A nanobody against a PaaI family thioesterase

The surface this nanobody covers is a patch of beta strands, bordered by loops and a few helical residues, on a PaaI family thioesterase from Phenylobacterium sp. All structures and binding outcomes here are computed, not measured.

Target sequence: MTREEQLRAFLDRSPYLRFLGMTAGLAGDEVTSVLPFSPHLIGNTLQPSLHGGVIGAFLETTALAQLALTQPADRKPRTLDITIEYLRPGRALTTYARADLRKVGRRVANVQVEAWQETRSQPVAALRGHFILAED

Starting nanobody: ELQLVESGGGLVQAGGSLTVSCAASGRTSDIFQMGWSRQAPGKERELVAVINNRGTINYADTVKGRFTISRDNAKNTLYLQMNSLKPEDTAMYYCAAVILGEEPKEYWGQGTQVTVSG

Computed backbone of the complex, before any changes:
């Protein structure tokens, strides 16, 4: 199974990700997640901004996707703990994310993820967390 | 690079139909996703419809059931078929495409005007 096929399979197994319209592509080994804007992603219609839960799921999924590609195909990384910082309101724009695998141990990985819209140096949100690498 | 050119805009009566097209040229094999956005005078640009690399289509609630996005890969052309048009649909309609790589990049056309009277 190619890394692209592996990534596609990871994304396809979740109806929630399909509902969000989240996609991802590879540049070498690096996953770039893409979340096109859709009106159902807005959390506050009076001061329109992306729903924090949507951004959170986008960040977490990006981390899991990048980790999955470092593991044998039968392993399923899962979240141990995460902290999410909402740095600025997400606008009605396409959102991108990439993960930085800070450390990938045998059992636990430390991952950071940033999400941005127009400029990567001005992220709208960031995730830091630890992830369990499945044992089998 | 990638170039996007919209066409097919015009004046139409409320309740009518219109199809706009977006011809892509250049790096068309690198396109990850495409979509339509619109901007009415004095308002922010808003997404109308998008088709992603998995074939999933999403519509703005205001156009769902009335508009259909489609793509002809052989002609490298994106379409938006608009039915049951309302005055509120009056806007400049922009085609957009995303190419991934080390830096994701969005490409935009110059737009085509759709005006709905009545």
């Amino acid at each position: 199974m190619t890394r692209e096929e592996q990534l596609r399979a990871f994304l396809d197994r979740s109806p929630y990700l399909r509902f969000l319209g989240m996609t991802a592509g590879l540049a070498g080994d690096e996953v770039t997640s893409v979340l096109p804007f859709s009106p159902h992603l807005i959390g506050n219609t009076l001061q329109p901004s992306l729903h924090g839960g949507v951004i959170g799921a986008f960040l977490e999924t990006t981390a899991l996707a990048q980790l999955a590609l470092t593991q044998p195909a039968d392993r399923k990384p899962r979240t141990l703990d995460i902290t999410i910082e909402y740095l600025r309101p997400g606008r009605a724009l396409t959102t991108y994310a990439r993960a930085d695998l800070r450390k990938v141990g045998r059992r636990v990985a430390n991952v950071q993820v940033e999400a941005w819209q127009e400029t990567r140096s001005q992220p709208v949100a960031a995730l830091r967390g630890h992830f369990i690498l499945a044992e089998d | 690079e990638l170039q996007l050119v919209e066409s097919g805009g015009g004046l139409v009566q409320a309740g009518g139909s219109l199809t706009v097209s977006c011809a892509a040229s250049g790096r068309t094999s690198d396109i990850f996703q495409m979509g339509w956005s619109r901007q009415a005078p004095g308002k922010e640009r808003e997404l109308v419809a998008v088709i992603n690399n998995r074939g999933t289509i999403n519509y703005a609630d205001t156009v769902k059931g009335r508009f259909t996005i489609s793509r002809d890969n052989a002609k490298n052309t994106l379409y938006l078929q608009m039915n049951s048009l309302k005055p509120e649909d009056t806007a400049m309609y922009y085609c957009a495409a995303v190419i991934l790589g080390e830096e994701p990049k969005e490409y935009w056309g110059q737009g085509t005007q759709v005006t709905v009277s009545g």

Numbering runs sequentially along each chain and follows no antibody scheme. Each candidate is one binder mutation, made on the current lead and compared with it. The starting design is the first lead.

Glu103Gly removes a CDR3 side chain that only grazes target Arg98 and Arg120. Its predicted effect on binding is strongly unfavorable. No reliable pose emerges, so we can only infer a cause: glycine may slacken the loop, and it gives up a negative charge near two arginines.

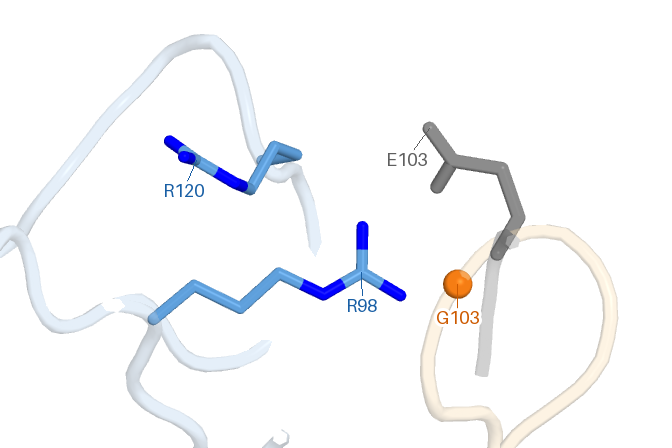
Glu103Gly, with the old side chain in gray, the new residue in orange, and target Arg98 and Arg120 in blue. Throughout, dashed lines are the polar contacts of just the one model drawn; a bond that most other predictions lack is treated as absent in the text.

Glu102Trp alters the neighboring residue, which has a backbone hydrogen bond with target Arg98. If it is engineered in, the target is expected to find the binder a far looser partner. The complex cannot be placed with confidence. A backbone bond needs no particular side chain, so added bulk or lost charge may be responsible.

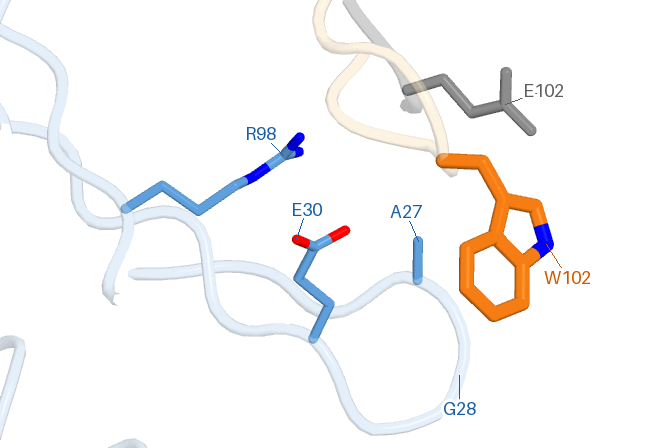
Glu102Trp beside target Ala27, Gly28, Glu30 and Arg98.

Pro104Ser replaces a CDR3 proline that rests against target Tyr96 and Trp116. With serine present, the binder's hold is predicted to loosen greatly. No dependable pose results. Proline probably both stiffens the loop and offers the aromatic rings a nonpolar face, and serine does neither well.

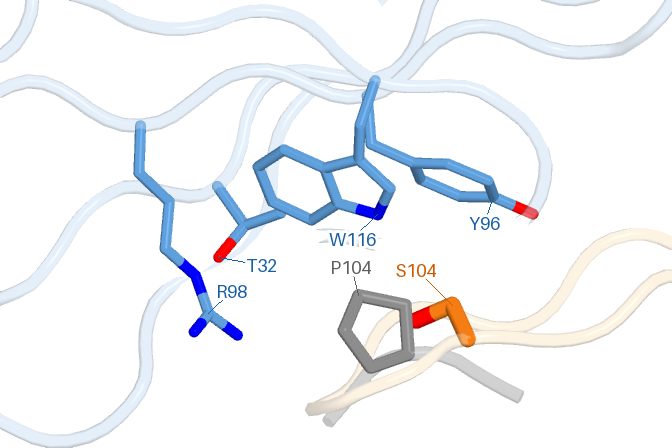
Pro104Ser with target Thr32, Tyr96, Arg98 and Trp116.

Pro104Trp puts a large aromatic where that proline meets target Tyr96 and Trp116. By the model's reckoning, this variant binds much more weakly than the current lead. Its placement is uncertain, but the outcome suggests that nonpolar surface cannot substitute for proline's compact shape and constrained backbone.

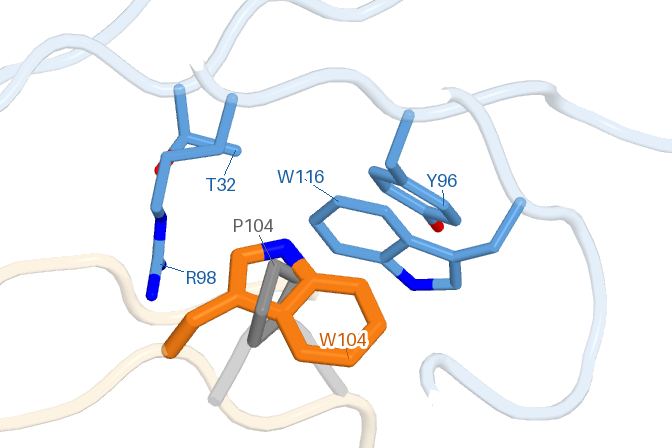
Pro104Trp with target Thr32, Tyr96, Arg98 and Trp116.

Phe32Asn, in CDR1, exchanges a ring lying on target Thr23, Ala24 and Val34 for a small amide. The computed effect on binding is unfavorable. Asn32 hydrogen-bonds to target Thr23, and binder Arg54 gains a bond to the backbone of target Met22. These polar links apparently do not repay the lost packing.

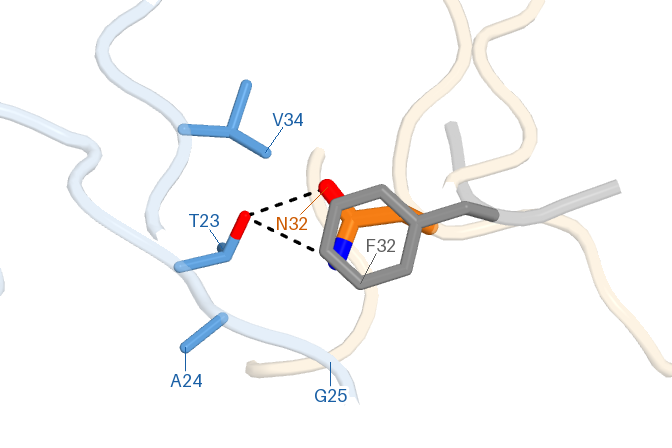
Phe32Asn against target Thr23, Ala24, Gly25 and Val34.

Glu106Leu changes a CDR3 residue that hydrogen-bonds to target Thr94. With leucine built in, the binder is predicted to be a much looser partner. The model settles on no convincing arrangement. Leucine's side chain cannot form that bond, which may account for the loss.

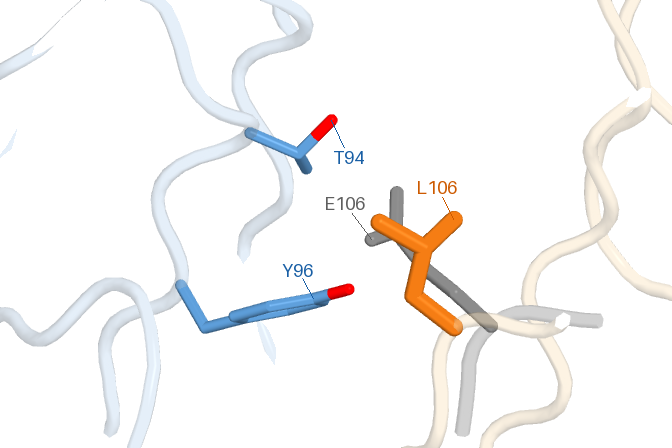
Glu106Leu near target Thr94 and Tyr96.

Leu100Asp swaps a CDR3 leucine, seated on target Gly25 and Thr32, for an acid. Provided the aspartate is present, the modelled hold loosens sharply. There is no trustworthy pose to inspect. Burying a charge against the backbone left exposed by a glycine is probably costly.

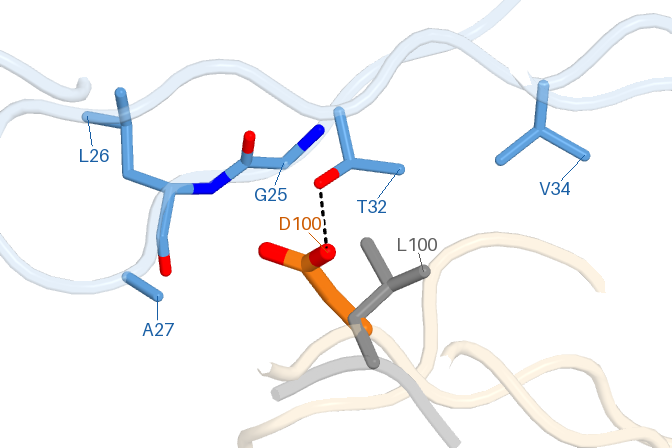
Leu100Asp with target Gly25, Leu26, Ala27, Thr32 and Val34.

Pro104Glu brings an acid to the proline's place on target Tyr96 and Trp116, near Arg98. The model rates it a far weaker binder than the current lead and cannot position it reliably. Any attraction to the arginine seems insufficient. Polar, aromatic and acidic replacements all fare badly, pointing to a need for the proline ring itself.

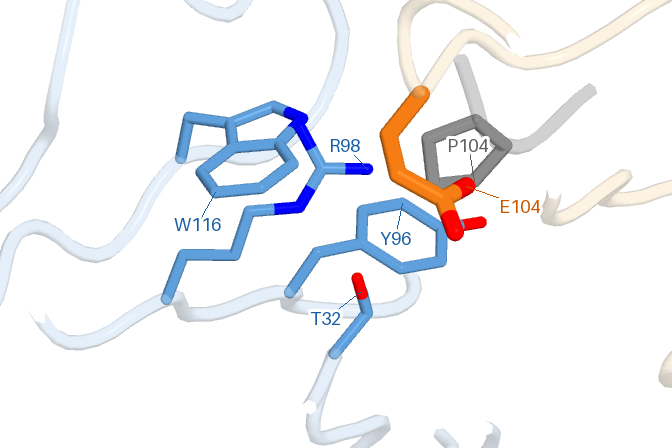
Pro104Glu with target Thr32, Tyr96, Arg98 and Trp116.

Glu106Val substitutes a short, branched side chain for the glutamate bonded to target Thr94. The predicted effect on binding is highly unfavorable, and the pose is again unresolved. Since valine and leucine differ in shape yet share an outcome, the missing polar group is the likelier cause.

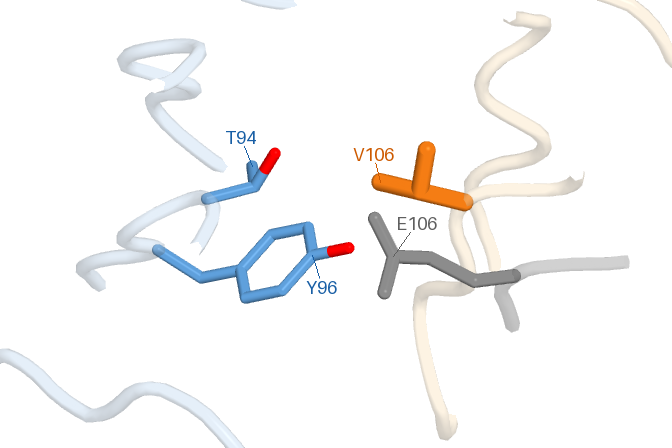
Glu106Val near target Thr94 and Tyr96.

Arg54Ser shortens a CDR2 residue that forms a salt bridge with target Asp12. If it is introduced, the target is expected to find the binder a far tighter partner, and this candidate becomes the current lead. Ser54 has a backbone hydrogen bond with target Arg8, and binder Glu102 gains one with target Arg120. Removing a long, positive side chain near Arg8 may let the binder seat better, outweighing the salt bridge.

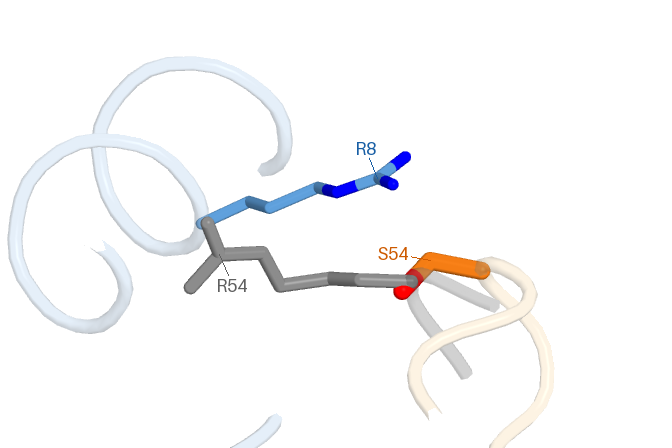
Arg54Ser near target Arg8, with the old binder laid onto the new pose.

Leu100Phe, made on this lead, enlarges the side chain covering target Gly25 and Thr32. With the ring present, the predicted hold loosens greatly. Phe100 keeps both contacts and also reaches target Val34, so the contacts do not explain the result. Taken with aspartate, it suggests that size or shape matters here as well as nonpolar character.

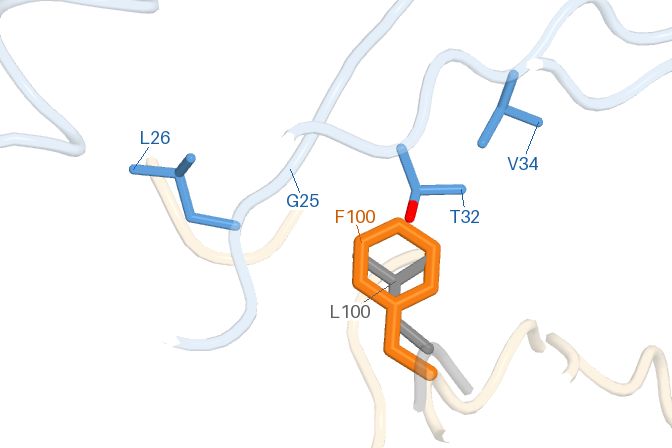
Leu100Phe against target Gly25, Leu26, Thr32 and Val34.

Glu102Asp shortens the acid that now has backbone hydrogen bonds with target Arg98 and Arg120. By the model's reckoning, it binds about as well as the current lead, and it is not carried forward. Asp102 keeps both bonds and adds a salt bridge to Arg120, while binder Pro104 loses its packing against target Arg98. Gain and loss may cancel.

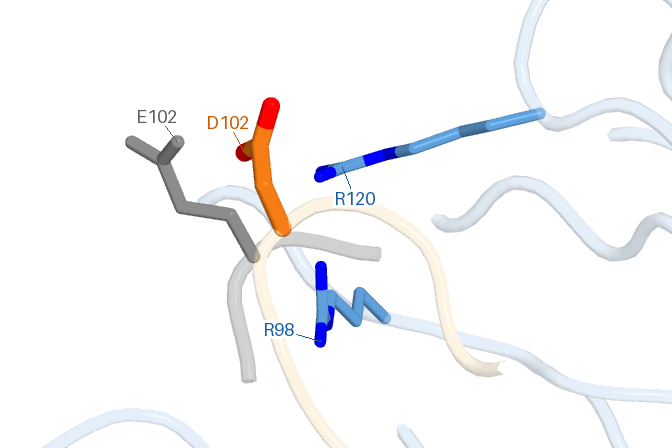
Glu102Asp with target Arg98 and Arg120.

Asn58Gly strips a CDR2 side chain that lightly brushes target Arg18, Gly21, Met22 and Thr23. The calculated effect on binding is unfavorable. Gly58 makes no lasting contact with the target. Those faint contacts may add up, or glycine may leave this part of the binder too flexible.

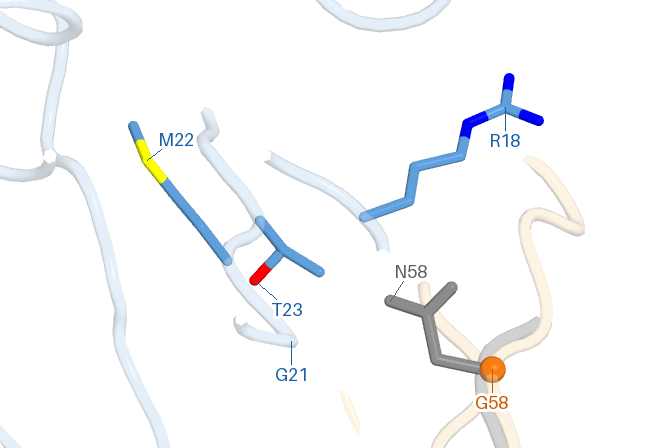
Asn58Gly near target Arg18, Gly21, Met22 and Thr23.

Val98Ile adds one carbon to a binder CDR3 residue in marginal contact with target Tyr96. Once it is engineered in, the binder is predicted to be a tighter partner, so it joins Arg54Ser in the current lead. Ile98 now lies against the tyrosine, probably filling a small gap while keeping valine's branched shape.

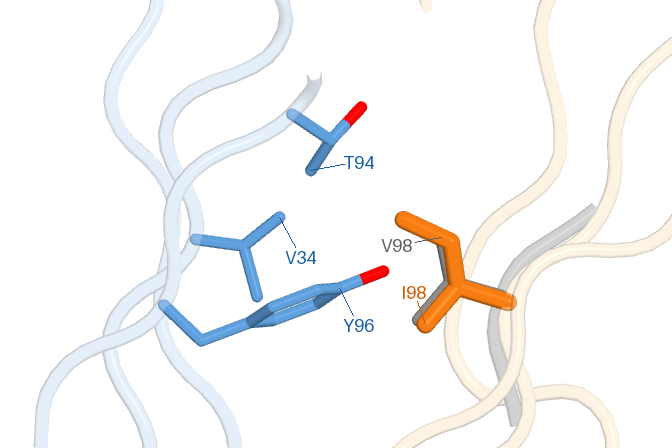
Val98Ile with target Val34, Thr94 and Tyr96.

Glu103Gly returns on this lead, where the glutamate rests on target Arg120 and hydrogen-bonds to its backbone. Provided glycine is present, the computed hold loosens greatly. Gly103 keeps no stable contact with the target. Losing the grip on Arg120 probably contributes, although the similar result in the starting design suggests that charge or loop stiffness also matters.

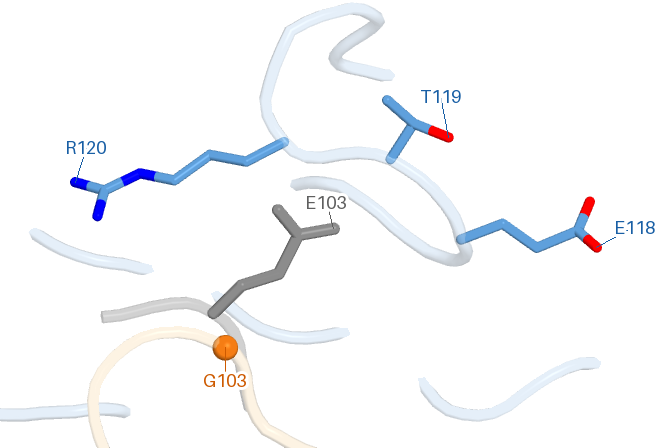
Glu103Gly beside target Glu118, Thr119 and Arg120.

Asn52Thr changes a CDR2 residue that, in the current lead, only skims target Thr23 and Ala24. The model judges this variant a stronger binder, and it becomes the lead. Thr52 fits against target Thr23, plausibly because its branched, methyl-bearing side chain offers a better packing surface than an amide.

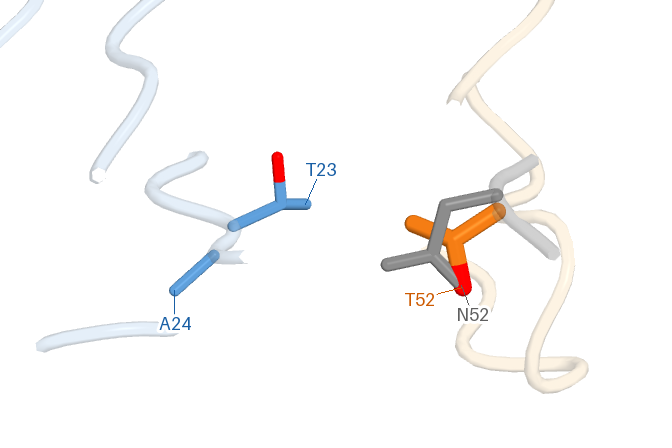
Asn52Thr against target Thr23 and Ala24.

The best design overall is Asn52Thr/Arg54Ser/Val98Ile. It is predicted to bind far better than the start, and its interface is modelled with confidence.

Final nanobody: ELQLVESGGGLVQAGGSLTVSCAASGRTSDIFQMGWSRQAPGKERELVAVITNSGTINYADTVKGRFTISRDNAKNTLYLQMNSLKPEDTAMYYCAAIILGEEPKEYWGQGTQVTVSG

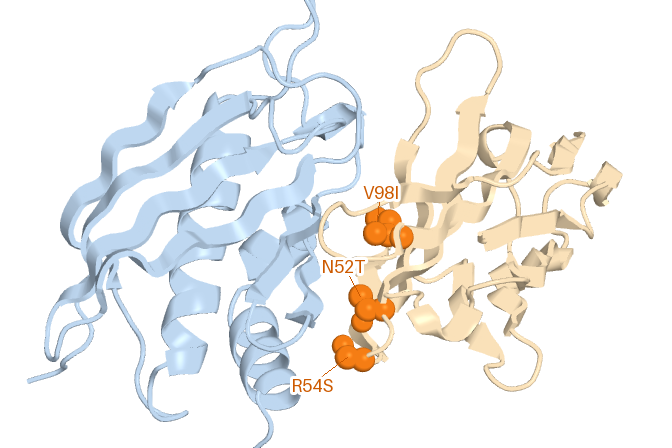
The whole final complex, with the target pale blue, the binder pale orange, and side chains that differ from the start as orange spheres.

The predictions favor a binder whose CDR3 combines well-fitted nonpolar residues with acids. Ile98 meets target Tyr96, Leu100 covers target Gly25 and Thr32, and Pro104 sits on target Tyr96, Arg98 and Trp116. Binder Gly101, Glu102 and Glu103 engage the target's Arg98 and Arg120 through hydrogen bonds involving backbone, with either acid acceptable at 102, while Glu106 bonds to target Thr94. Outside CDR3, they favor Phe32 and Thr52 packed around target Thr23, a small serine at 54 near target Arg8, and asparagine over glycine at 58.

They disfavor replacing binder Pro104, placing glycine at 103, trading the acids at 102 or 106 for hydrophobic residues, putting an acid or an aromatic ring at 100, and giving up the ring at 32 for a small polar group.